A binding site that mixes acidic and basic side chains with aromatic ones poses a chemical problem: every polar group a binder buries gives up water and needs a partner in return, while every nonpolar group must fit the space available. Here that site belongs to a DUF7716 domain-containing protein from Comamonadaceae, and the binder is a nanobody of 119 residues. All structures and binding effects described here come from computation rather than measurement.

Target sequence: MKNLIELKHAIKSIEKQNGWLYTKESEKLKENSEVFFYTADLNLAPDEEKTIRKKYAEEGFFPYLTKEDIEDIIENLTEQAENPSINDYIKAIIFFHENDAFIEI

Starting nanobody: QVQLVESGGGLVQAGGSLRLSCAASGSTFDVIRLGWYRQAPGKQRELVAAILEGVSTIYADSVKGRFTISRDNAKNTVYLQMNSLKPGDTAVYYCNLRKMSGSSLDRYWGQGTQVTVSS

Predicted starting complex, target first:
Amino acid sequence: MKNLIELKHAIKSIEKQNGWLYTKESEKLKENSEVFFYTADLNLAPDEEKTIRKKYAEEGFFPYLTKEDIEDIIENLTEQAENPSINDYIKAIIFFHENDAFIEI
Amino acid sequence: QVQLVESGGGLVQAGGSLRLSCAASGSTFDVIRLGWYRQAPGKQRELVAAILEGVSTIYADSVKGRFTISRDNAKNTVYLQMNSLKPGDTAVYYCNLRKMSGSSLDRYWGQGTQVTVSS
């Protein structure tokens, strides 16, 4: 079940989220980008999970990063900077997605 | 579990073409993203092109209309056809593969192949 929220809200409530962040990869991420979290049902067969992902892909949504990746990114940036903005967190998330490494500021 | 080997880089004159290849070995089940990234000296690594869930393609604005990503599933190989090359395309090009592994994301990078575009 897809429950769209804005990316800034997802960041602010990351501790309450589970699974995978889904985004529209055709658009640059910004604070008001519509996203959702999806948790795979481990009782489903692999091809059943692929069917669910294909349905989201038809709607333009693709798995981006895990909740855990995002928590690690937020923690890392908080240790590097005093009071980062939402846009600072978004830049760090994009950097991690592009480089598989934490941003250095 | 997965190894990626890029090839096809080199020196080319502006306006020319190159085709990069990325051969994947190992398990490629549950691949969610397969693509090309590039990094020029002194710059951050950036997306060039990717195939998402095997069905959708995305391109950086700077390469749209000039570059084409494609995949040959029988050979486990992804290609980047680069046409109308410009000096600004000079970079190390990396292949990247991401796959779902239960609740985690497995990420694989190749060692890179150099593309140099001379004016």
């Amino acid at each position: 079940m897809k429950n769209l929220i804005e990316l800034k809200h997802a960041i602010k409530s990351i501790e309450k989220q589970n699974g995978w962040l889904y985004t529209k990869e055709s658009e640059k991420l910004k604070e008001n980008s519509e996203v959702f979290f999806y948790t795979a049902d481990l009782n489903l067969a692999p091809d059943e999970e692929k069917t669910i992902r294909k349905k989201y892909a038809e709607e333009g949504f693709f798995p981006y990063l895990t909740k855990e990746d995002i928590e690690d990114i937020i923690e890392n940036l908080t240790e590097q900077a005093e009071n980062p903005s939402i846009n600072d967190y978004i830049k760090a998330i994009i950097f991690f997605h592009e480089n598989d490494a934490f941003i250095e500021i | 579990q997965v190894q990626l080997v890029e090839s096809g880089g080199g020196l080319v004159q502006a306006g020319g073409s190159l085709r990069l290849s990325c051969a994947a070995s190992g398990s490629t089940f549950d691949v969610i993203r397969l693509g090309w990234y590039r990094q020029a000296p002194g710059k951050q690594r950036e997306l060039v092109a990717a195939i998402l869930e095997g069905v959708s393609t995305i391109y950086a604005d700077s390469v749209k209309g000039r570059f084409t990503i494609s995949r040959d599933n029988a050979k486990n190989t992804v290609y980047l056809q680069m046409n109308s090359l410009k000096p600004g395309d000079t970079a190390v090009y990396y292949c990247n593969l991401r796959k779902m592994s239960g609740s985690s994301l497995d990420r694989y990078w190749g060692q890179g192949t150099q593309v140099t575009v001379s004016s």

Numbering runs sequentially along each chain, not by an antibody scheme. At the outset, the nanobody's CDR loops lie against the target's Trp20, Arg53, Phe62 and Pro63, while its framework and part of CDR3 meet the stretch from Phe95 to Asp100. Each candidate is built on, and compared with, the best design so far, called the template.

Applied to the starting nanobody, Ile32Gly is predicted to be detrimental to binding. This CDR1 isoleucine rests against the target's Trp20 and Pro63, and with glycine no reliable bound arrangement emerges. Removing the side chain probably leaves that nonpolar patch uncovered.

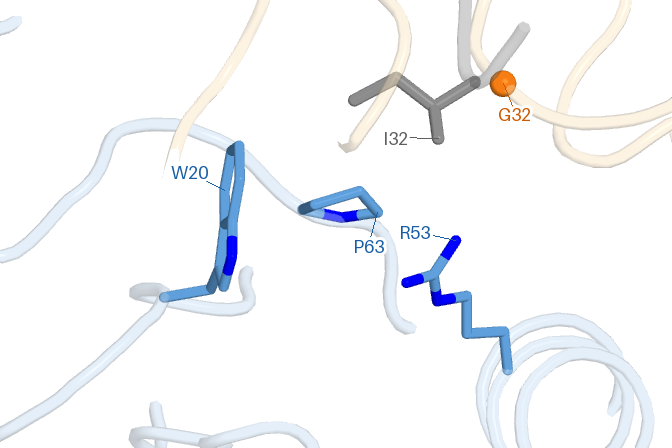
Ile32Gly near target Trp20, Arg53 and Pro63, with the old side chain gray, the new orange and target residues blue, as in all close-ups. Dashes in these pictures mark polar contacts in a single prediction; the text goes by what most predictions agree on, which may be fewer bonds.

Ser103Phe gives essentially no change in predicted binding. The CDR3 serine only grazes the target's Trp20 and Thr66, whereas phenylalanine leans on Leu42. That added nonpolar contact brings no evident gain, so serine stays.

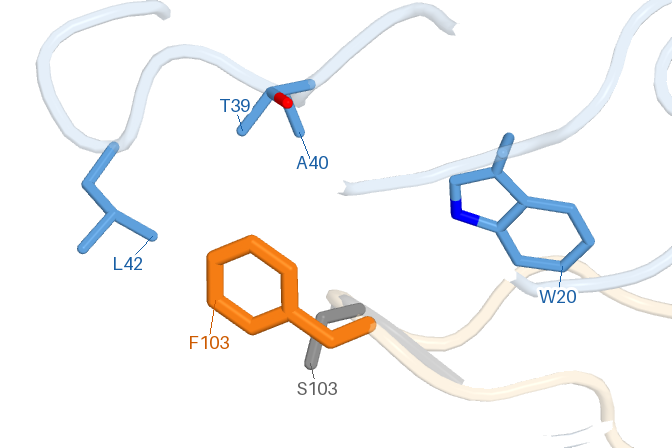
Ser103Phe with target Trp20, Thr39, Ala40 and Leu42.

Relative to the template, Ser103Asn strengthens the modelled association. Where serine made only glancing contact, asparagine sits against the target's Ala40 and hydrogen-bonds to its backbone. Its short amide appears well placed to satisfy this loop's main chain, and the candidate becomes the template.

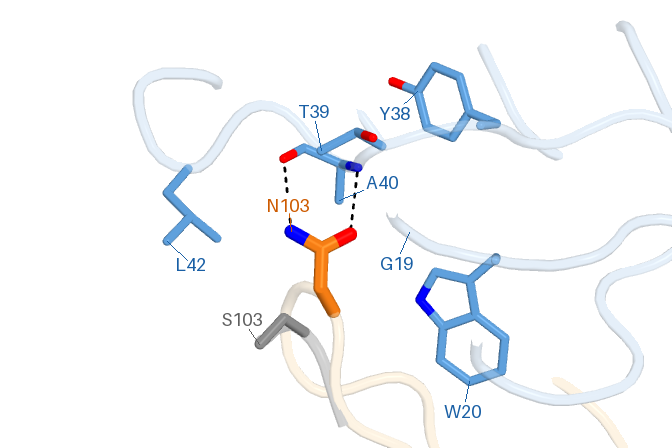
Ser103Asn with target Trp20, Thr39, Ala40 and their neighbors.

On this prediction, Gly102Tyr would make binding weaker. The backbone of this CDR3 glycine hydrogen-bonds to the target's Trp20. Tyrosine touches Leu42 instead, and the binder's Asn103 loses its hold on Ala40. The bulky ring may shift the loop, sacrificing two hydrogen bonds.

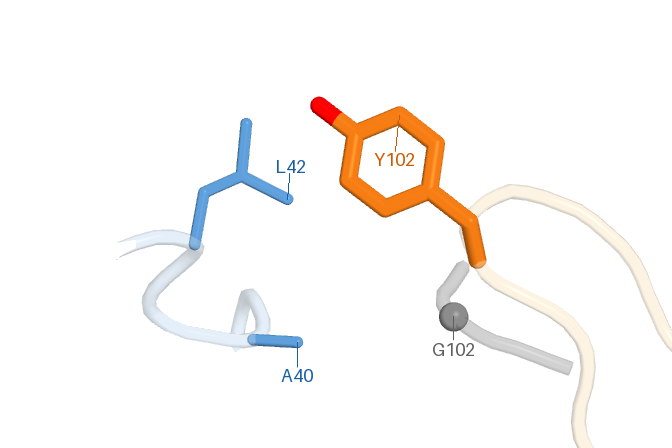
Gly102Tyr with target Ala40 and Leu42.

With Gly54Asp, the nanobody is predicted to bind more tightly than the template. The CDR2 glycine has no lasting contact, and aspartate merely brushes the target's Lys54. Elsewhere, binder Arg33 gains a salt bridge to target Glu98, and binder Val55 settles against Phe62. The benefit may therefore be indirect, through loop shape or general charge attraction. Asp54 joins Asn103 in the template.

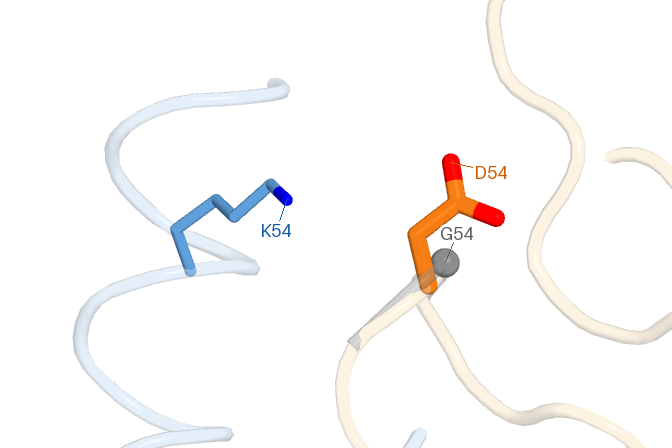
Gly54Asp with target Lys54.

Asn103Asp is predicted to be highly detrimental. Aspartate only skims the target's Trp20, Ala40 and Thr66, the hydrogen bond to Ala40 is gone, and framework Tyr37 leaves target Glu98. Although similar in size to asparagine, a carboxylate cannot donate a hydrogen bond, and its charge is probably costly to shield from water here.

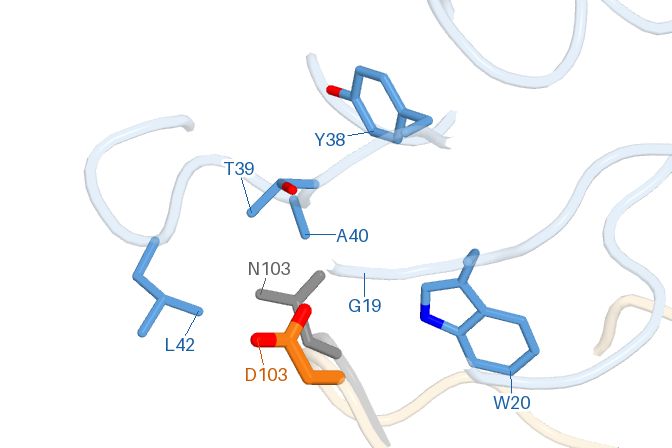
Asn103Asp with target Trp20, Thr39, Ala40 and their neighbors.

Arg107Asn yields a much worse binder in the model. This CDR3 arginine forms salt bridges with the target's Asp69 and Asp100 and lies against Phe96 and Asp100. With asparagine, the complex cannot be placed with confidence. Losing the charge pairs is a plausible cause, at least within this template.

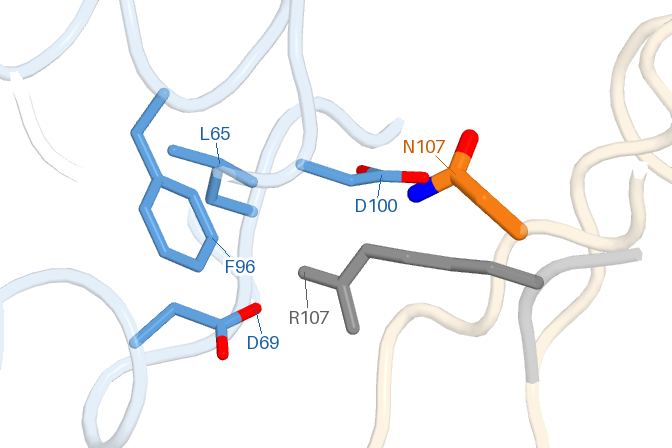
Arg107Asn, laid onto the earlier design's pose, with target Leu65, Asp69, Phe96 and Asp100.

Compared with the template, Ile32Val weakens the computed association. Isoleucine now contacts the target's Trp20, Arg53 and Pro63. Valine, one carbon smaller, keeps the latter two but loses Trp20, and the bridge from binder Arg33 to target Glu98 also disappears. Together with the glycine result, this suggests that the patch needs isoleucine's full reach.

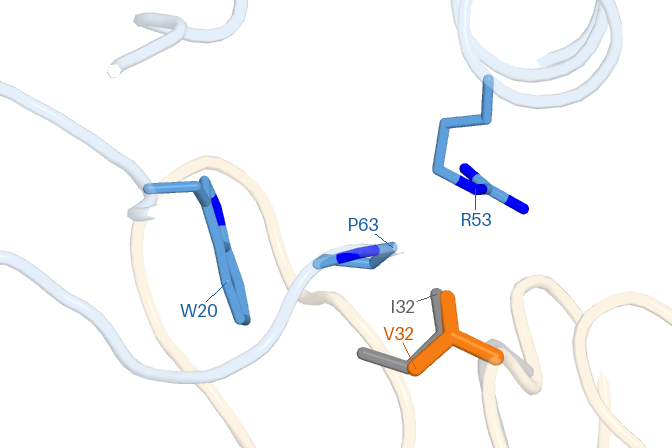
Ile32Val with target Trp20, Arg53 and Pro63.

Leu105Trp would, by prediction, make binding far weaker. The CDR3 leucine nestles against the target's Trp20, while the tryptophan version has no dependable bound position. The large, rigid indole probably does not fit the space that leucine fills.

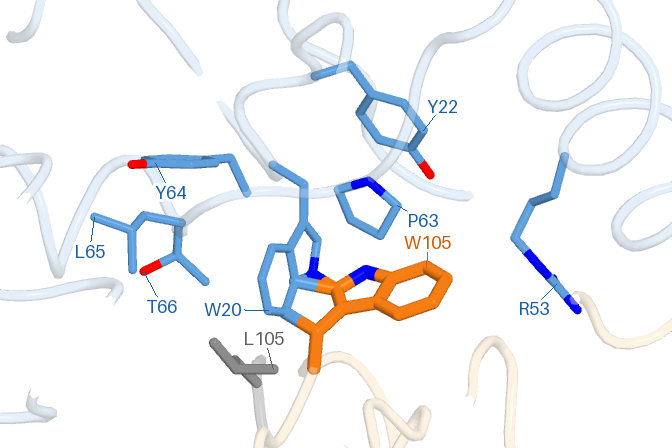
Leu105Trp with target Trp20, Tyr22, Pro63 and surrounding residues.

The candidate carrying Arg107Tyr is a much looser binder than the template in the calculation. Tyrosine still touches the target's Asp100 and hydrogen-bonds to the backbone of His97, against which binder Arg98 now rests. However, both of Arg107's salt bridges vanish, and framework Trp109 loses its hydrogen bond and packing with Asp100. The new contacts apparently cannot repay this disruption.

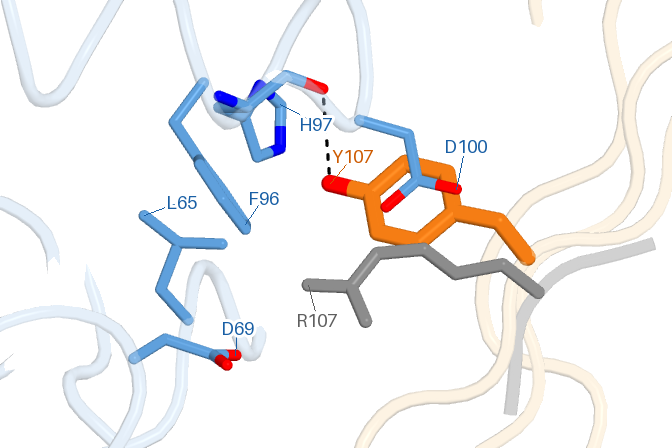
Arg107Tyr with target Leu65, Asp69, Phe96, His97 and Asp100.

In this nanobody, Asp30Lys is expected to harm binding severely. The CDR1 aspartate forms a salt bridge with the target's Arg53, whereas lysine hardly reaches Arg53 or Glu49. Binder Arg98 gains contact with His97, but Ile32 parts from Arg53 and Arg33 from Glu98. Reversing the charge likely turns attraction into repulsion.

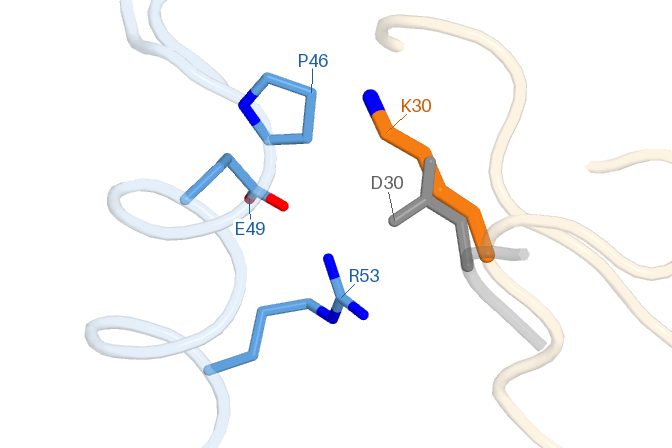
Asp30Lys with target Pro46, Glu49 and Arg53.

Val55Asp makes a worse binder by prediction. The CDR2 valine lies against the target's Phe62, but aspartate finds no stable partner, and binder Glu53 and Ser56 also leave the ring. Binder Arg33 trades its Glu98 bridge for a hydrogen bond to His97, and Tyr37 bonds to the Glu98 backbone. A carboxylate's preference for water may draw CDR2 away from the aromatic surface.

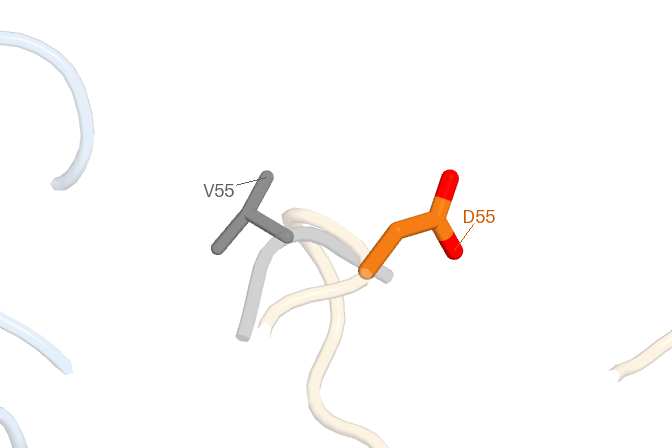
Val55Asp, with the old binder laid onto the new pose and no target residue near enough to draw.

Relative to the template, Ser104Ala does not appreciably alter the modelled association. Both side chains at this CDR3 position only graze the target's Trp20 and Thr66, although binder Arg33 gains a hydrogen bond to His97. The serine hydroxyl seems to contribute little, and the template is unchanged.

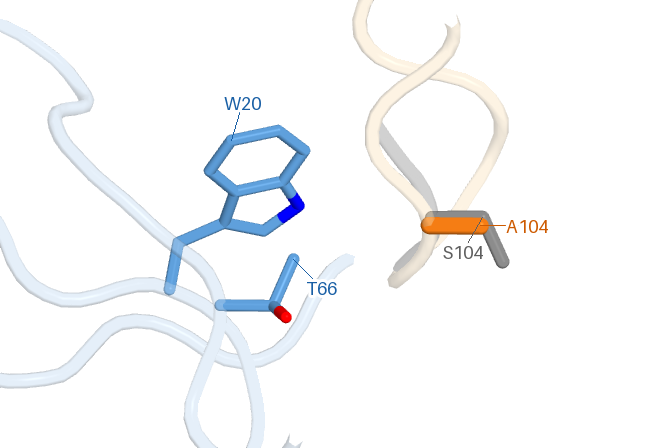
Ser104Ala with target Trp20 and Thr66.

On this prediction, Arg98Ile would make binding much weaker. The CDR3 arginine hydrogen-bonds to the side chain and backbone of the target's His97 and pairs with Asp100, while isoleucine holds on to nothing. Binder Arg33 switches from Glu98 to His97, Ile32 leaves Arg53, and Gly102 loses its bond to Trp20. A short hydrocarbon presumably cannot replace such a long-reaching hydrogen-bond donor.

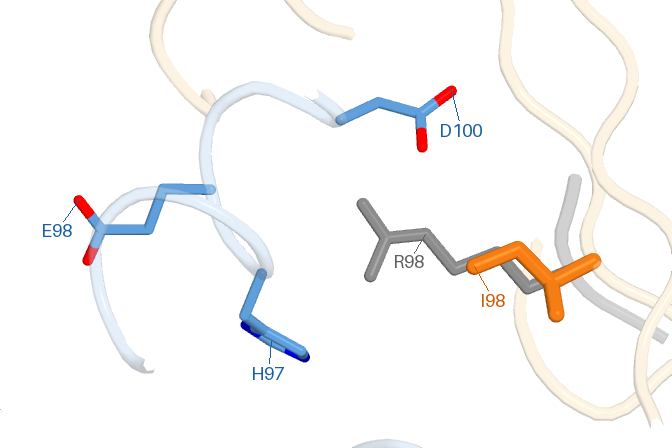
Arg98Ile with target His97, Glu98 and Asp100.

With Ser56Ala/Ser104Thr/Arg107Asn, the nanobody is predicted to bind more tightly than the template. In CDR2, Ala56 keeps serine's contact with the target's Phe62. Thr104, like serine, only brushes Trp20 and Thr66. Asn107 touches Asp100 but gives up arginine's salt bridges and its contact with Phe96. Framework Arg45 gains packing and a backbone hydrogen bond with target Asn99, and binder Arg98 rests on His97, while Arg33 loses its bridge to Glu98.

Arg107Asn alone was strongly unfavorable, so its effect evidently depends on its companions. The contacts do not explain the reversal, and no single substitution can take the credit. All three enter the template.

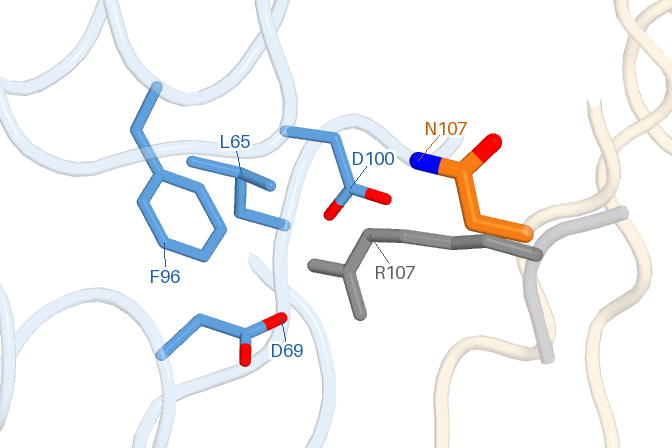
Arg107Asn, one of the three substitutions, with target Leu65, Asp69, Phe96 and Asp100.

Applied to this template, Glu53Asp is predicted to be roughly neutral. Either acid at this CDR2 position forms a salt bridge with the target's Arg53 and lies against it and Phe62. Binder Asp54 gains a bridge to target Lys50, without evident benefit. Either chain length seems to serve, and glutamate stays.

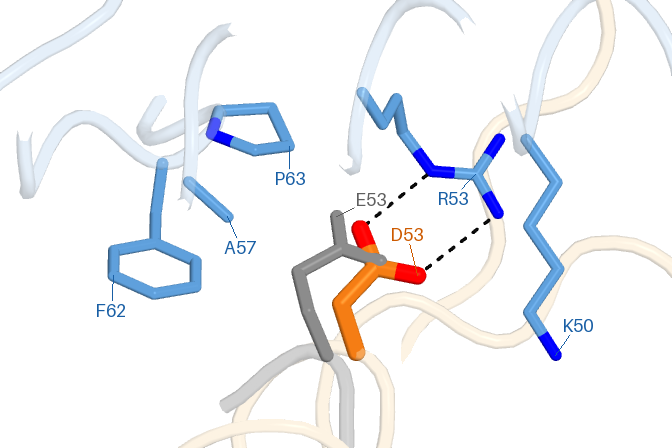
Glu53Asp with target Lys50, Arg53, Ala57, Phe62 and Pro63.

Asn103Gln produces a far worse binder in the model. Glutamine loses asparagine's hydrogen bond and packing with the target's Ala40, making only fleeting contact with Trp20, Thr39, Thr66 and Glu68. The extra methylene probably carries the amide past its partner. Since serine and phenylalanine were tolerated without that bond, a misplaced polar group may also carry its own cost.

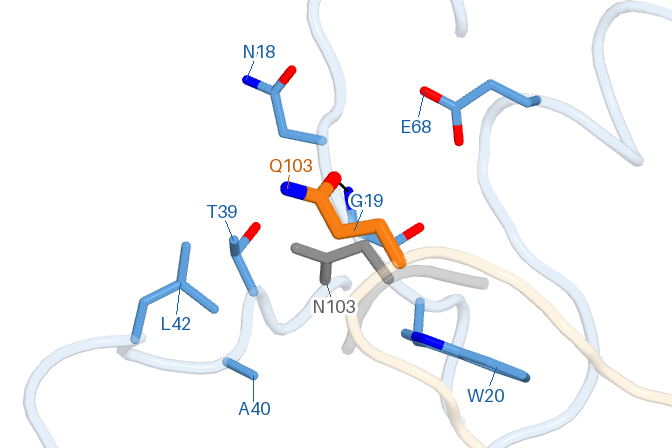
Asn103Gln with target Trp20, Thr39, Ala40, Glu68 and their neighbors.

Against the template, Val31Glu leaves the computed association about the same. Valine and glutamate both scarcely meet the target's Arg53 from this CDR1 position, though binder Asn107 loses contact with Asp100. The added charge forms no salt bridge, and valine is retained.

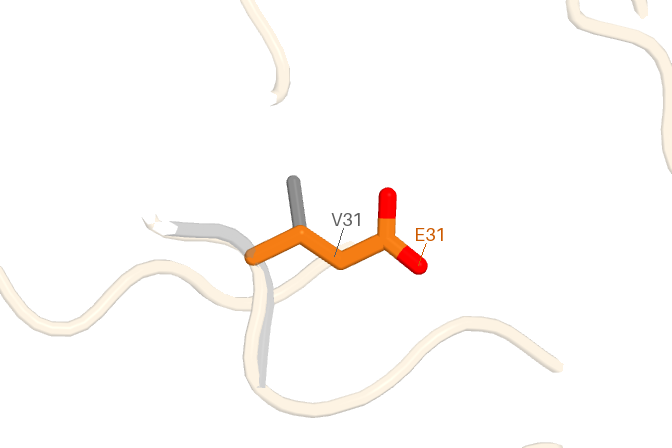
Val31Glu, with no target residue close enough to draw.

The best design overall is thus Gly54Asp/Ser56Ala/Ser103Asn/Ser104Thr/Arg107Asn. It is predicted to bind far better than the starting nanobody, with a confidently modelled interface.

Final sequence: QVQLVESGGGLVQAGGSLRLSCAASGSTFDVIRLGWYRQAPGKQRELVAAILEDVATIYADSVKGRFTISRDNAKNTVYLQMNSLKPGDTAVYYCNLRKMSGNTLDNYWGQGTQVTVSS

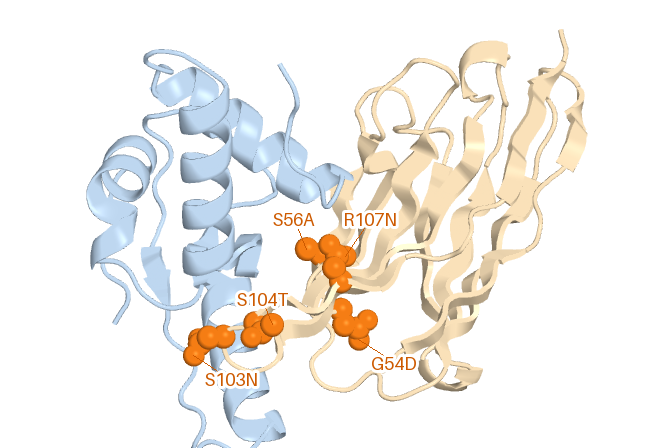
The final complex, with the target pale blue, the binder pale orange and side chains that differ from the start as orange spheres.

For this target, the predictions favor closely fitted nonpolar side chains on the aromatic surfaces: binder Ile32 and Leu105 against Trp20, and Val55 against Phe62. They favor acids facing the target's Arg53, with aspartate at binder position 30 and either acid at 53, as well as aspartate at 54. In CDR3, they favor arginine at 98 for target His97, glycine at 102 to preserve the backbone bond to Trp20, and asparagine at 103 for the Ala40 backbone. At 107, arginine is preferred to either single replacement tried, and asparagine is favored only alongside Ala56 and Thr104.

The predictions argue against shrinking Ile32, adding bulk at 102 or 105, placing a positive charge at 30 or a negative one at 55, making 98 nonpolar, and swapping Asn103 for even its close relatives aspartate and glutamine. Positions 31 and 104, at the margin of the interface, tolerate the substitutions tried.